# Side-chain swaps in a minibinder against a GNAT family N-acetyltransferase

The target was a GNAT family N-acetyltransferase from Streptomycetaceae.

Target sequence: MTLARGVDPVDLASRLGARPGQELRLSSAEEAADLLTDPDIDGVARVGRAGDWSFAVEYGDAAGYTEAGLRAVSRDGAEAISFLMTPWNPPSMFAYYKDGIHICSFGIGEETRRWGRESDLLVPALEKVGVLPWRQACGAHRQRGQRLSMLAIEEHFGLRLRKRDIVVGRLPLYRVRER

Starting binder sequence: MDFEKYFKFFKFFSSNPSFQKKLIRKLASEDDDDEFSLAWLNEQMQKLFKEEYGPDEIEKLRKKFFN

Here is the predicted structure of the unmutated complex.
Amino acid sequence: MTLARGVDPVDLASRLGARPGQELRLSSAEEAADLLTDPDIDGVARVGRAGDWSFAVEYGDAAGYTEAGLRAVSRDGAEAISFLMTPWNPPSMFAYYKDGIHICSFGIGEETRRWGRESDLLVPALEKVGVLPWRQACGAHRQRGQRLSMLAIEEHFGLRLRKRDIVVGRLPLYRVRER
Amino acid sequence: MDFEKYFKFFKFFSSNPSFQKKLIRKLASEDDDDEFSLAWLNEQMQKLFKEEYGPDEIEKLRKKFFN
């Protein structure tokens, strides 16, 4: 999922590679996933708004998970957030871009290793929830640490995401162009 | 950090219609709309990964993209 501030949902779709006027229809998430069975469709995006943030849920080729895509989403003073949620190894990855610049990234559960132009941007938020300074963790404490990391990110950016708006609702669907 | 390999690994799952439909149905079956968060989403994805793949399958896939 890709989040953007300073960009409305239609512009977010355009920055992710949708052409103007290529809105397919209002679509459920399952209808969007079904389109991936069509060999002529490389990817689709469902877009909407959650407070000050626009969001895109991409299916198939996901430009919002690429560095080039995140630079494009965040151009001209906009902000972009992406989560790369992976199986248990390697860890899930947080990335934040602003004005086409990579500002901050770290692995969820590996927050002592940070990079970007302002790699320490979220250190105060991570300290507030008790993820930093890092403590050696085991089993259940590691899972709690990952939950706290994601809470710190949501609090830092003021993210207020709703299941009914993102997962359950019908949203404008755009065909994302093949490069 | 190799972001390009991360993207390809994640993209393998995001491009799979069967995996995406199972994820969507899992997320939609939970009744608490006020519980949607990045933490909750990641937990649901981790549960789905464990349900759909054995540890040997995930390790084989990981080696394909990172080796």

All structures and binding effects described here came from computation, not measurement.

## Trial 1: Y6A, F7Y, R62K

In the binder's first helix, Y6 touched target T86, P90 and M93 and hydrogen-bonded to the P91 backbone, while F7 lay against target Y65, T66, E67 and L84. Binder R62, in helix 4, met target N89 and P90.

What these swaps did, basically, was leave predicted binding as it was, so the starting design remained the reference, the design to beat. Alanine kept only P90, but tyrosine and lysine gained hydrogen bonds to the target backbone at A62 and N89, respectively. Gains and losses may have cancelled.

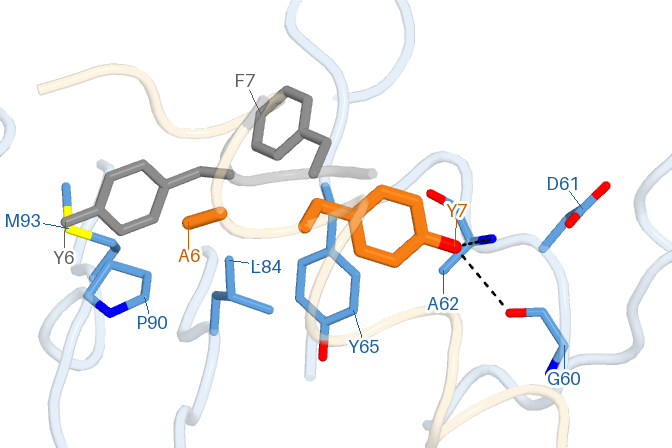
F7Y and Y6A near target A62, Y65, P90 and M93, with old side chains gray, new ones orange and target residues blue. Only one of the repeated predictions is pictured each time, with dashes for its possible hydrogen bonds; the text counts only contacts that most of the models share.

## Trial 2: M45L

Binder M45, in helix 3, rested on target M85. The M45L variant showed essentially unchanged predicted binding. Leucine, similarly hydrophobic, made the same contact.

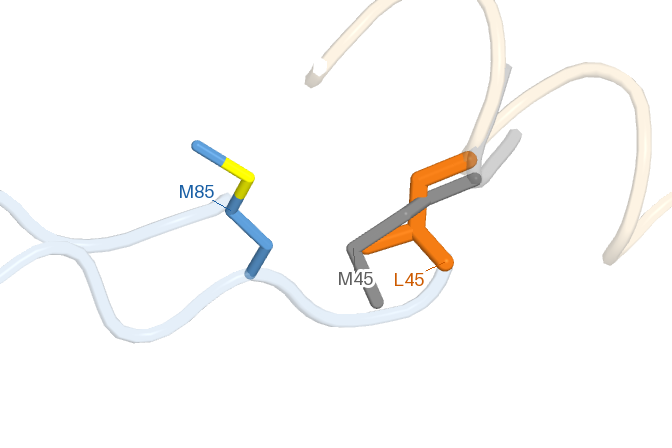
M45L beside target M85.

## Trial 3: S14N

Binder S14, in helix 1, hydrogen-bonded to the target's G60 backbone through both its side chain and main chain. Of the two, the reference and the S14N variant, the better predicted binder was the variant, which became the new reference.

Asparagine kept the G60 bonds and added one to the backbone of target E58. Its longer amide side chain probably bridged backbone groups that serine could not span.

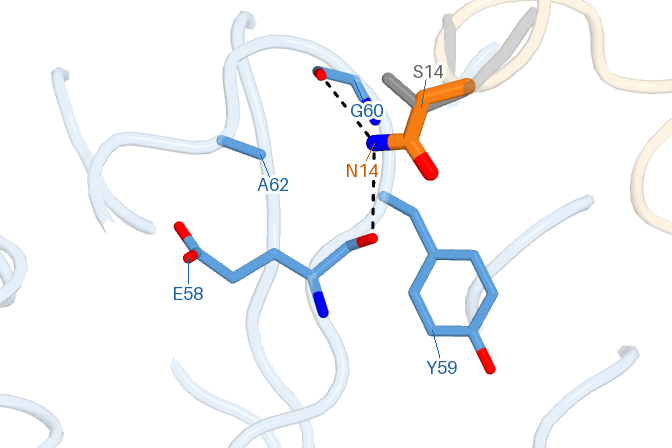
S14N with target E58, Y59, G60 and A62.

## Trial 4: L27I

Binder L27, in helix 2, touched target V167 and hydrogen-bonded through its backbone to target K163. The L27I variant looked like neither a better nor a worse binder than the reference in the prediction. Isoleucine preserved both interactions, and extra packing against K163 brought no evident benefit.

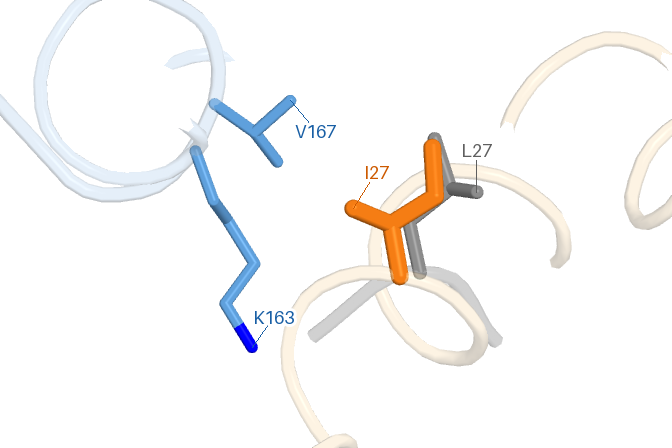
L27I beside target K163 and V167.

## Trial 5: F3E, F10H, S37T

In helix 1, binder F3 touched target M93 and H102, and binder F10 touched target Y65 and L84. Binder loop residue S37 only grazed target E154. With these swaps, affinity was predicted to stay put.

Glutamate lost H102, and threonine remained peripheral. Histidine kept the phenylalanine's partners and added packing and a hydrogen bond to target M85, at its backbone, possibly offsetting the lost ring at position 3.

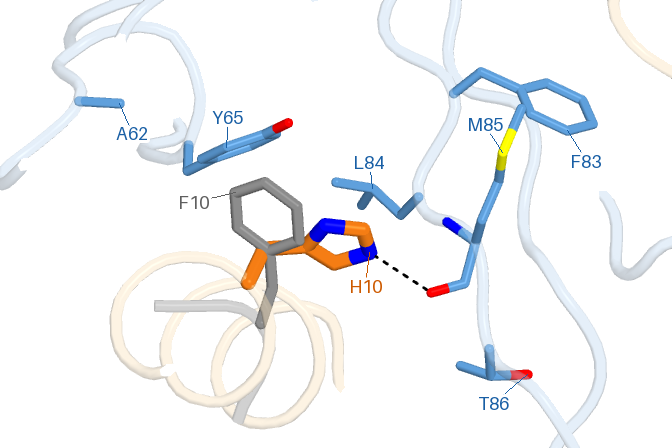
F10H among target Y65, L84 and M85.

## Trial 6: F7K, D33S, M45T

Binder F7 lay against target A62, Y65 and T66, binder loop residue D33 brushed target K163, and binder M45 covered target M85. The swaps basically left modelled binding where it was.

Lysine retained only T66, serine stayed marginal, and threonine still reached M85. Position 7 apparently did not require an aromatic ring.

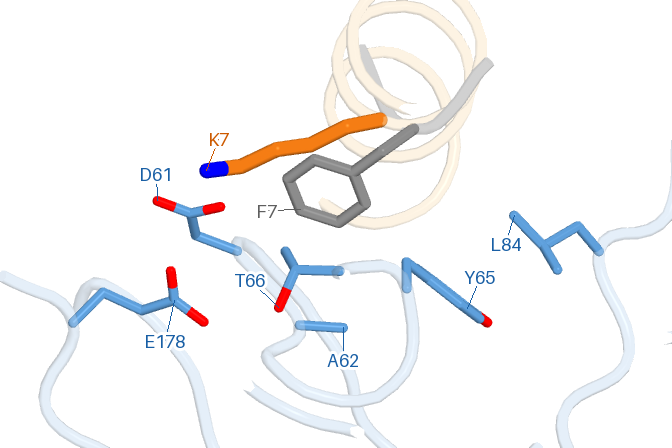
F7K near target A62, Y65 and T66.

## Trial 7: N14W, L27M, L38F

Binder N14 bonded to the target backbone at E58 and G60, and binder L27 met target K163 and V167. Binder L38, in helix 3, sat among target M1, F83, M150, E154 and L161. The variant showed far poorer predicted binding and was dropped.

Tryptophan lost all of position 14's hydrogen bonds, whereas methionine kept position 27's contacts. Phenylalanine additionally reached target L3, M85 and L159, but binder Q46 lost its bond to the target's T86 backbone. Lost hydrogen bonds or an overfilled pocket could explain the fall, though no swap was tested alone.

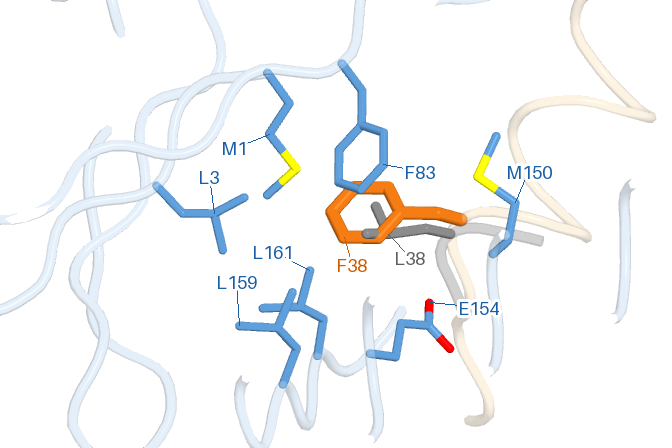
L38F among target F83, M150, E154, L159 and L161.

## Trial 8: F7Y, Q46M, I58F

Binder F7 touched target A62, Y65 and T66. Binder Q46, in helix 3, bonded to the target backbone at T86 and W88, and binder I58, in helix 4, touched target P87 and W88. Between reference and variant, the better predicted binder was neither.

Tyrosine hydrogen-bonded to target D61 and the A62 backbone. Methionine traded glutamine's bonds for packing on P87 and W88, which phenylalanine also touched. Polar gains at one site may have balanced losses at another.

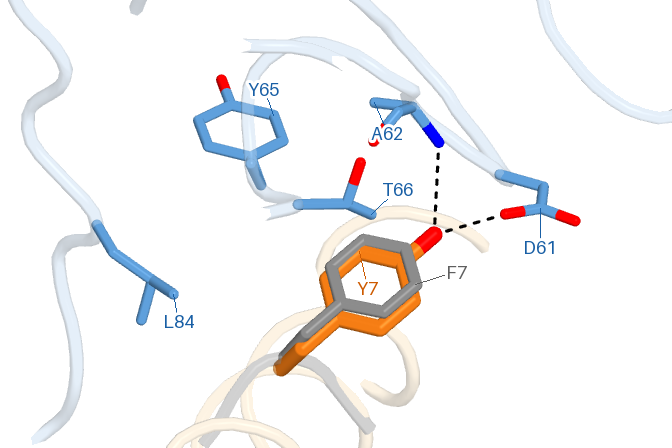
F7Y with target D61, A62, Y65 and T66.

## Trial 9: K11L

Binder K11, in helix 1, formed a salt bridge with target D61. The K11L variant looked no better or worse than the reference in the model. Leucine hardly reached the target, so the bridge probably contributed little, as is common when water competes for charges.

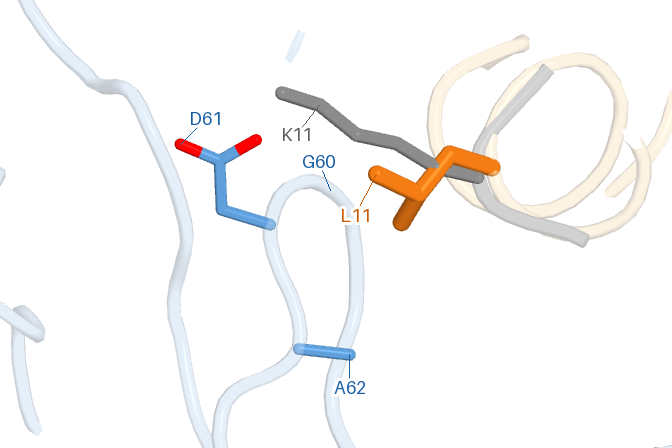
K11L near target G60, D61 and A62.

## Trial 10: Y6P, F7I, M45I

Binder Y6 spanned target L84, T86, P90, P91 and M93, binder F7 met target A62, Y65 and T66, and binder M45 met target M85. After these swaps, expected affinity stayed about level.

Proline only skimmed L84. Binder I7 kept Y65 and T66, while binder I45 added target P87. The contacts did not explain why losing so much tyrosine packing was tolerated.

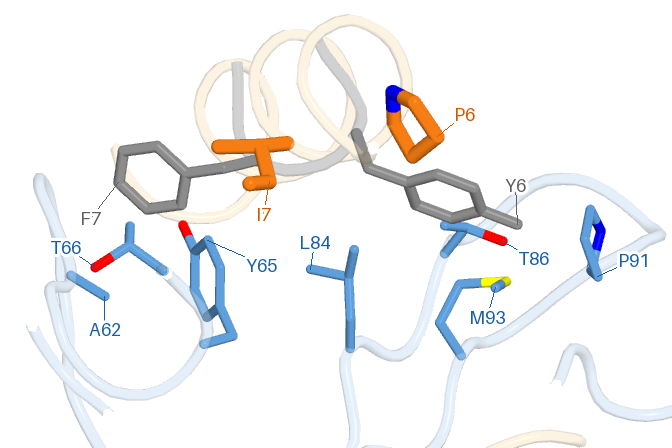
Y6P and F7I near target Y65, T66, L84, P91 and M93.

## Trial 11: W40Q

Binder W40, in helix 3, leaned on target K163. What W40Q did, basically, was leave computed binding unchanged. Glutamine made no lasting target contact, suggesting that the large ring had added little.

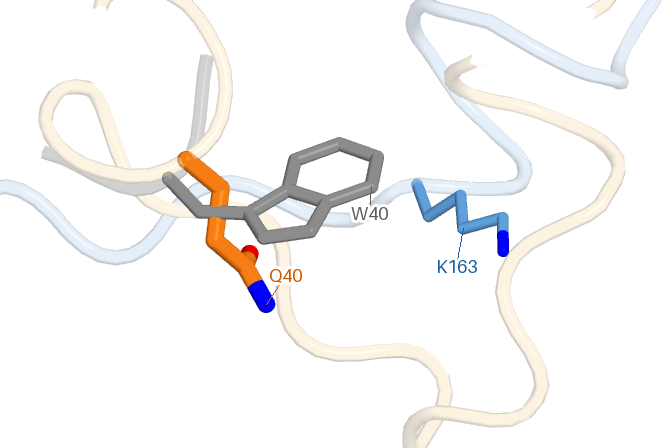
W40Q near target K163.

## Trial 12: R25Q, E35A, F36Y

Binder R25, in helix 2, formed a salt bridge with target E30. In the following binder loop, E35 grazed target L161 and K163, while F36 nestled against target L161, R162, K163 and I166. The variant showed about the same predicted binding.

Glutamine and alanine made no steady target contact, but tyrosine kept all of phenylalanine's partners. The ring may have mattered more than either charge.

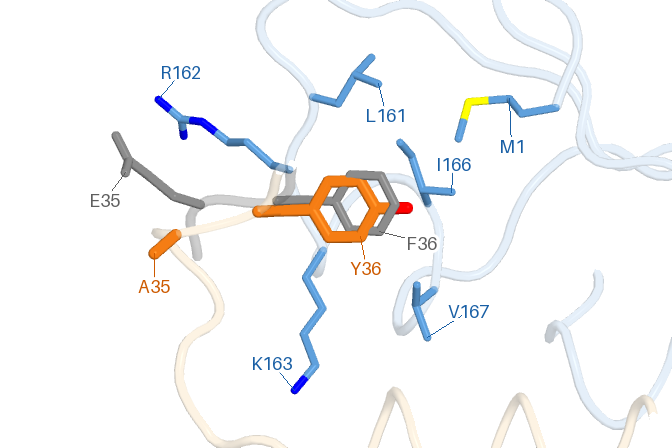
F36Y and E35A near target L161, R162, K163 and I166.

## Trial 13: M45I

This time binder M45, resting on target M85, changed to isoleucine alone. Of the reference and the variant, neither was the better predicted binder. Isoleucine held the contact, as leucine and threonine had, so exact shape seemed unimportant here.

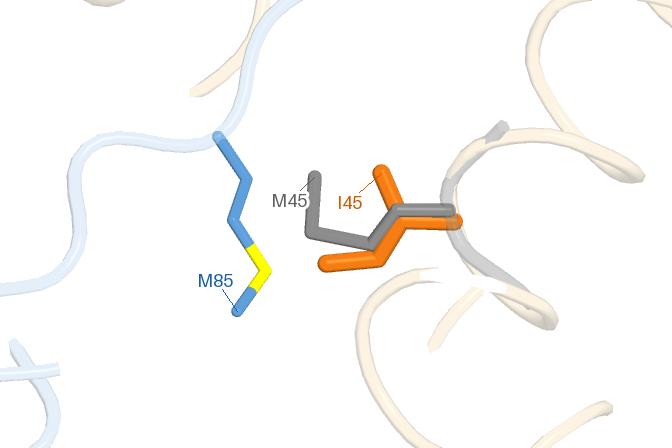
M45I beside target M85.

## Trial 14: D34Y

Binder loop residue D34 formed a salt bridge with target R164 and a main-chain hydrogen bond with target K163. In the prediction, D34Y looked like neither a better nor a worse binder than the reference. Tyrosine lost both interactions, which were apparently dispensable.

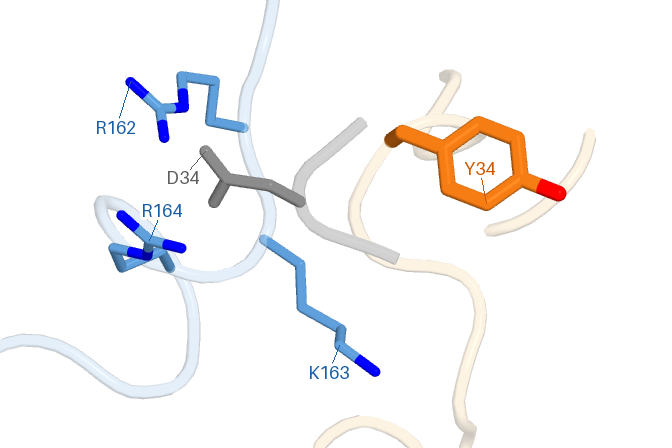
D34Y near target R162, K163 and R164.

## Trial 15: K21Y

Binder K21, in helix 2, touched target E30 and formed a salt bridge with target D34. With K21Y, affinity was expected to stay put. Tyrosine lay against target A33 and D34 and hydrogen-bonded to the latter, plausibly an even exchange.

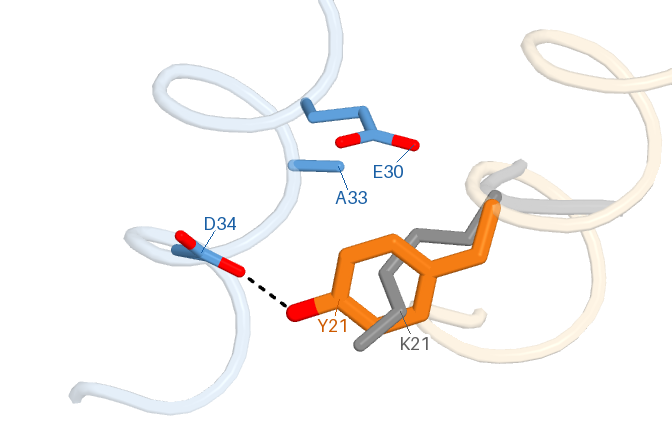
K21Y with target E30, A33 and D34.

## Trial 16: F10H, W40F, K50V

Binder F10 touched target Y65 and L84. In helix 3, binder W40 met target K163 and binder K50 met target W88. What these swaps did together was boost predicted binding, and all three entered the reference.

Histidine again added target M85, phenylalanine only grazed K163, and valine stayed on W88. Binder N42 also gained a hydrogen bond to target Q146. Histidine's polar ring may have suited the nearby backbone, but F10H had brought no net gain with different companions in trial 5, so no single swap could be credited.

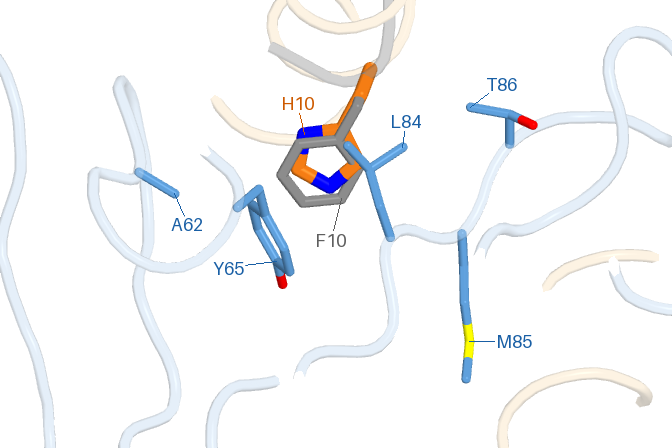
F10H with target Y65, L84, M85 and T86.

## Trial 17: F13L

Binder F13, in helix 1, rested on target P87. The F13L variant showed better predicted binding and became the reference.

Leucine itself made no steady target contact, but binder F3 gained target A95, H102 and S105. The smaller side chain may have let the helix settle differently, although contacts were also lost elsewhere and the cause remained uncertain.

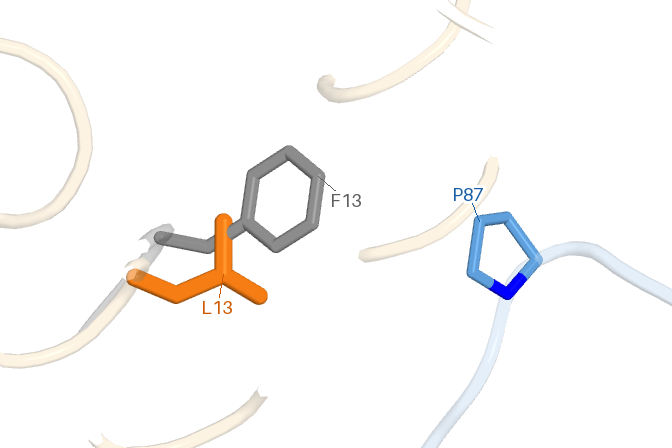
F13L near target P87.

## Trial 18: D33A

Binder loop residue D33 only brushed target R164. Of the reference and the D33A variant, neither was predicted to bind better. Alanine merely grazed target K163, consistent with a peripheral position, and was not kept.

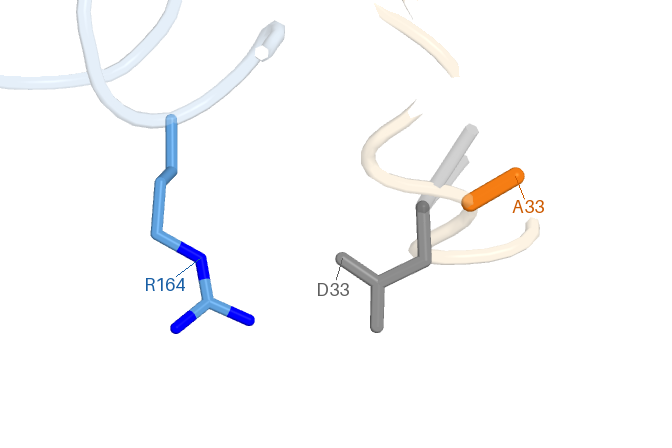
D33A near target R164.

## What this target wants from a binder

The best design was the one from trial 17, carrying F10H, F13L, S14N, W40F and K50V. It was predicted to bind far better than the start, with a confidently modelled interface.

Final binder sequence: MDFEKYFKFHKFLNSNPSFQKKLIRKLASEDDDDEFSLAFLNEQMQKLFVEEYGPDEIEKLRKKFFN

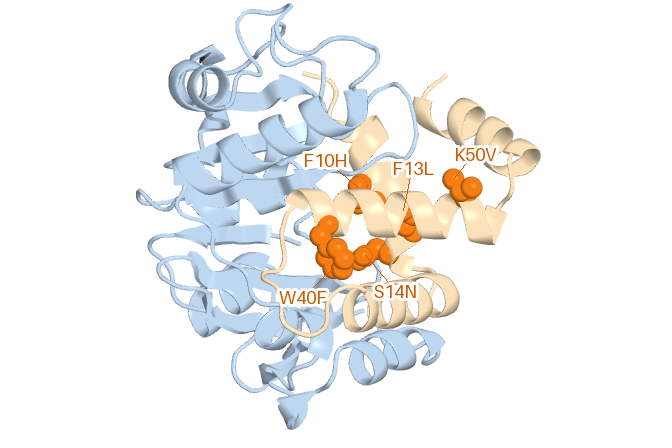
The final complex, with the target pale blue, the binder pale orange and side chains that differ from the start as orange spheres.

The predictions favored asparagine at binder position 14, bonding to the target backbone at E58 and G60, and leucine over phenylalanine at 13. Histidine at 10, against target Y65, L84 and M85, was favored only in combination with F40 and V50.

The rest of the modelled interface was largely hydrophobic. Binder F3, Y6 and F7 covered the surface around target L84, and binder F49, I58 and F66 gathered around target W88. Position 36 held an aromatic ring against target L161 to I166, and 38 held leucine against target F83 and M150. Packing did not always mean necessity, since binder positions 6, 7 and 45 accepted quite different side chains.

The salt bridges from binder positions 11, 21, 25 and 34 seemed optional. The thing to avoid was added bulk at 14 and 38 together: the variant with tryptophan and phenylalanine there, alongside L27M, suffered the only clear loss of predicted binding.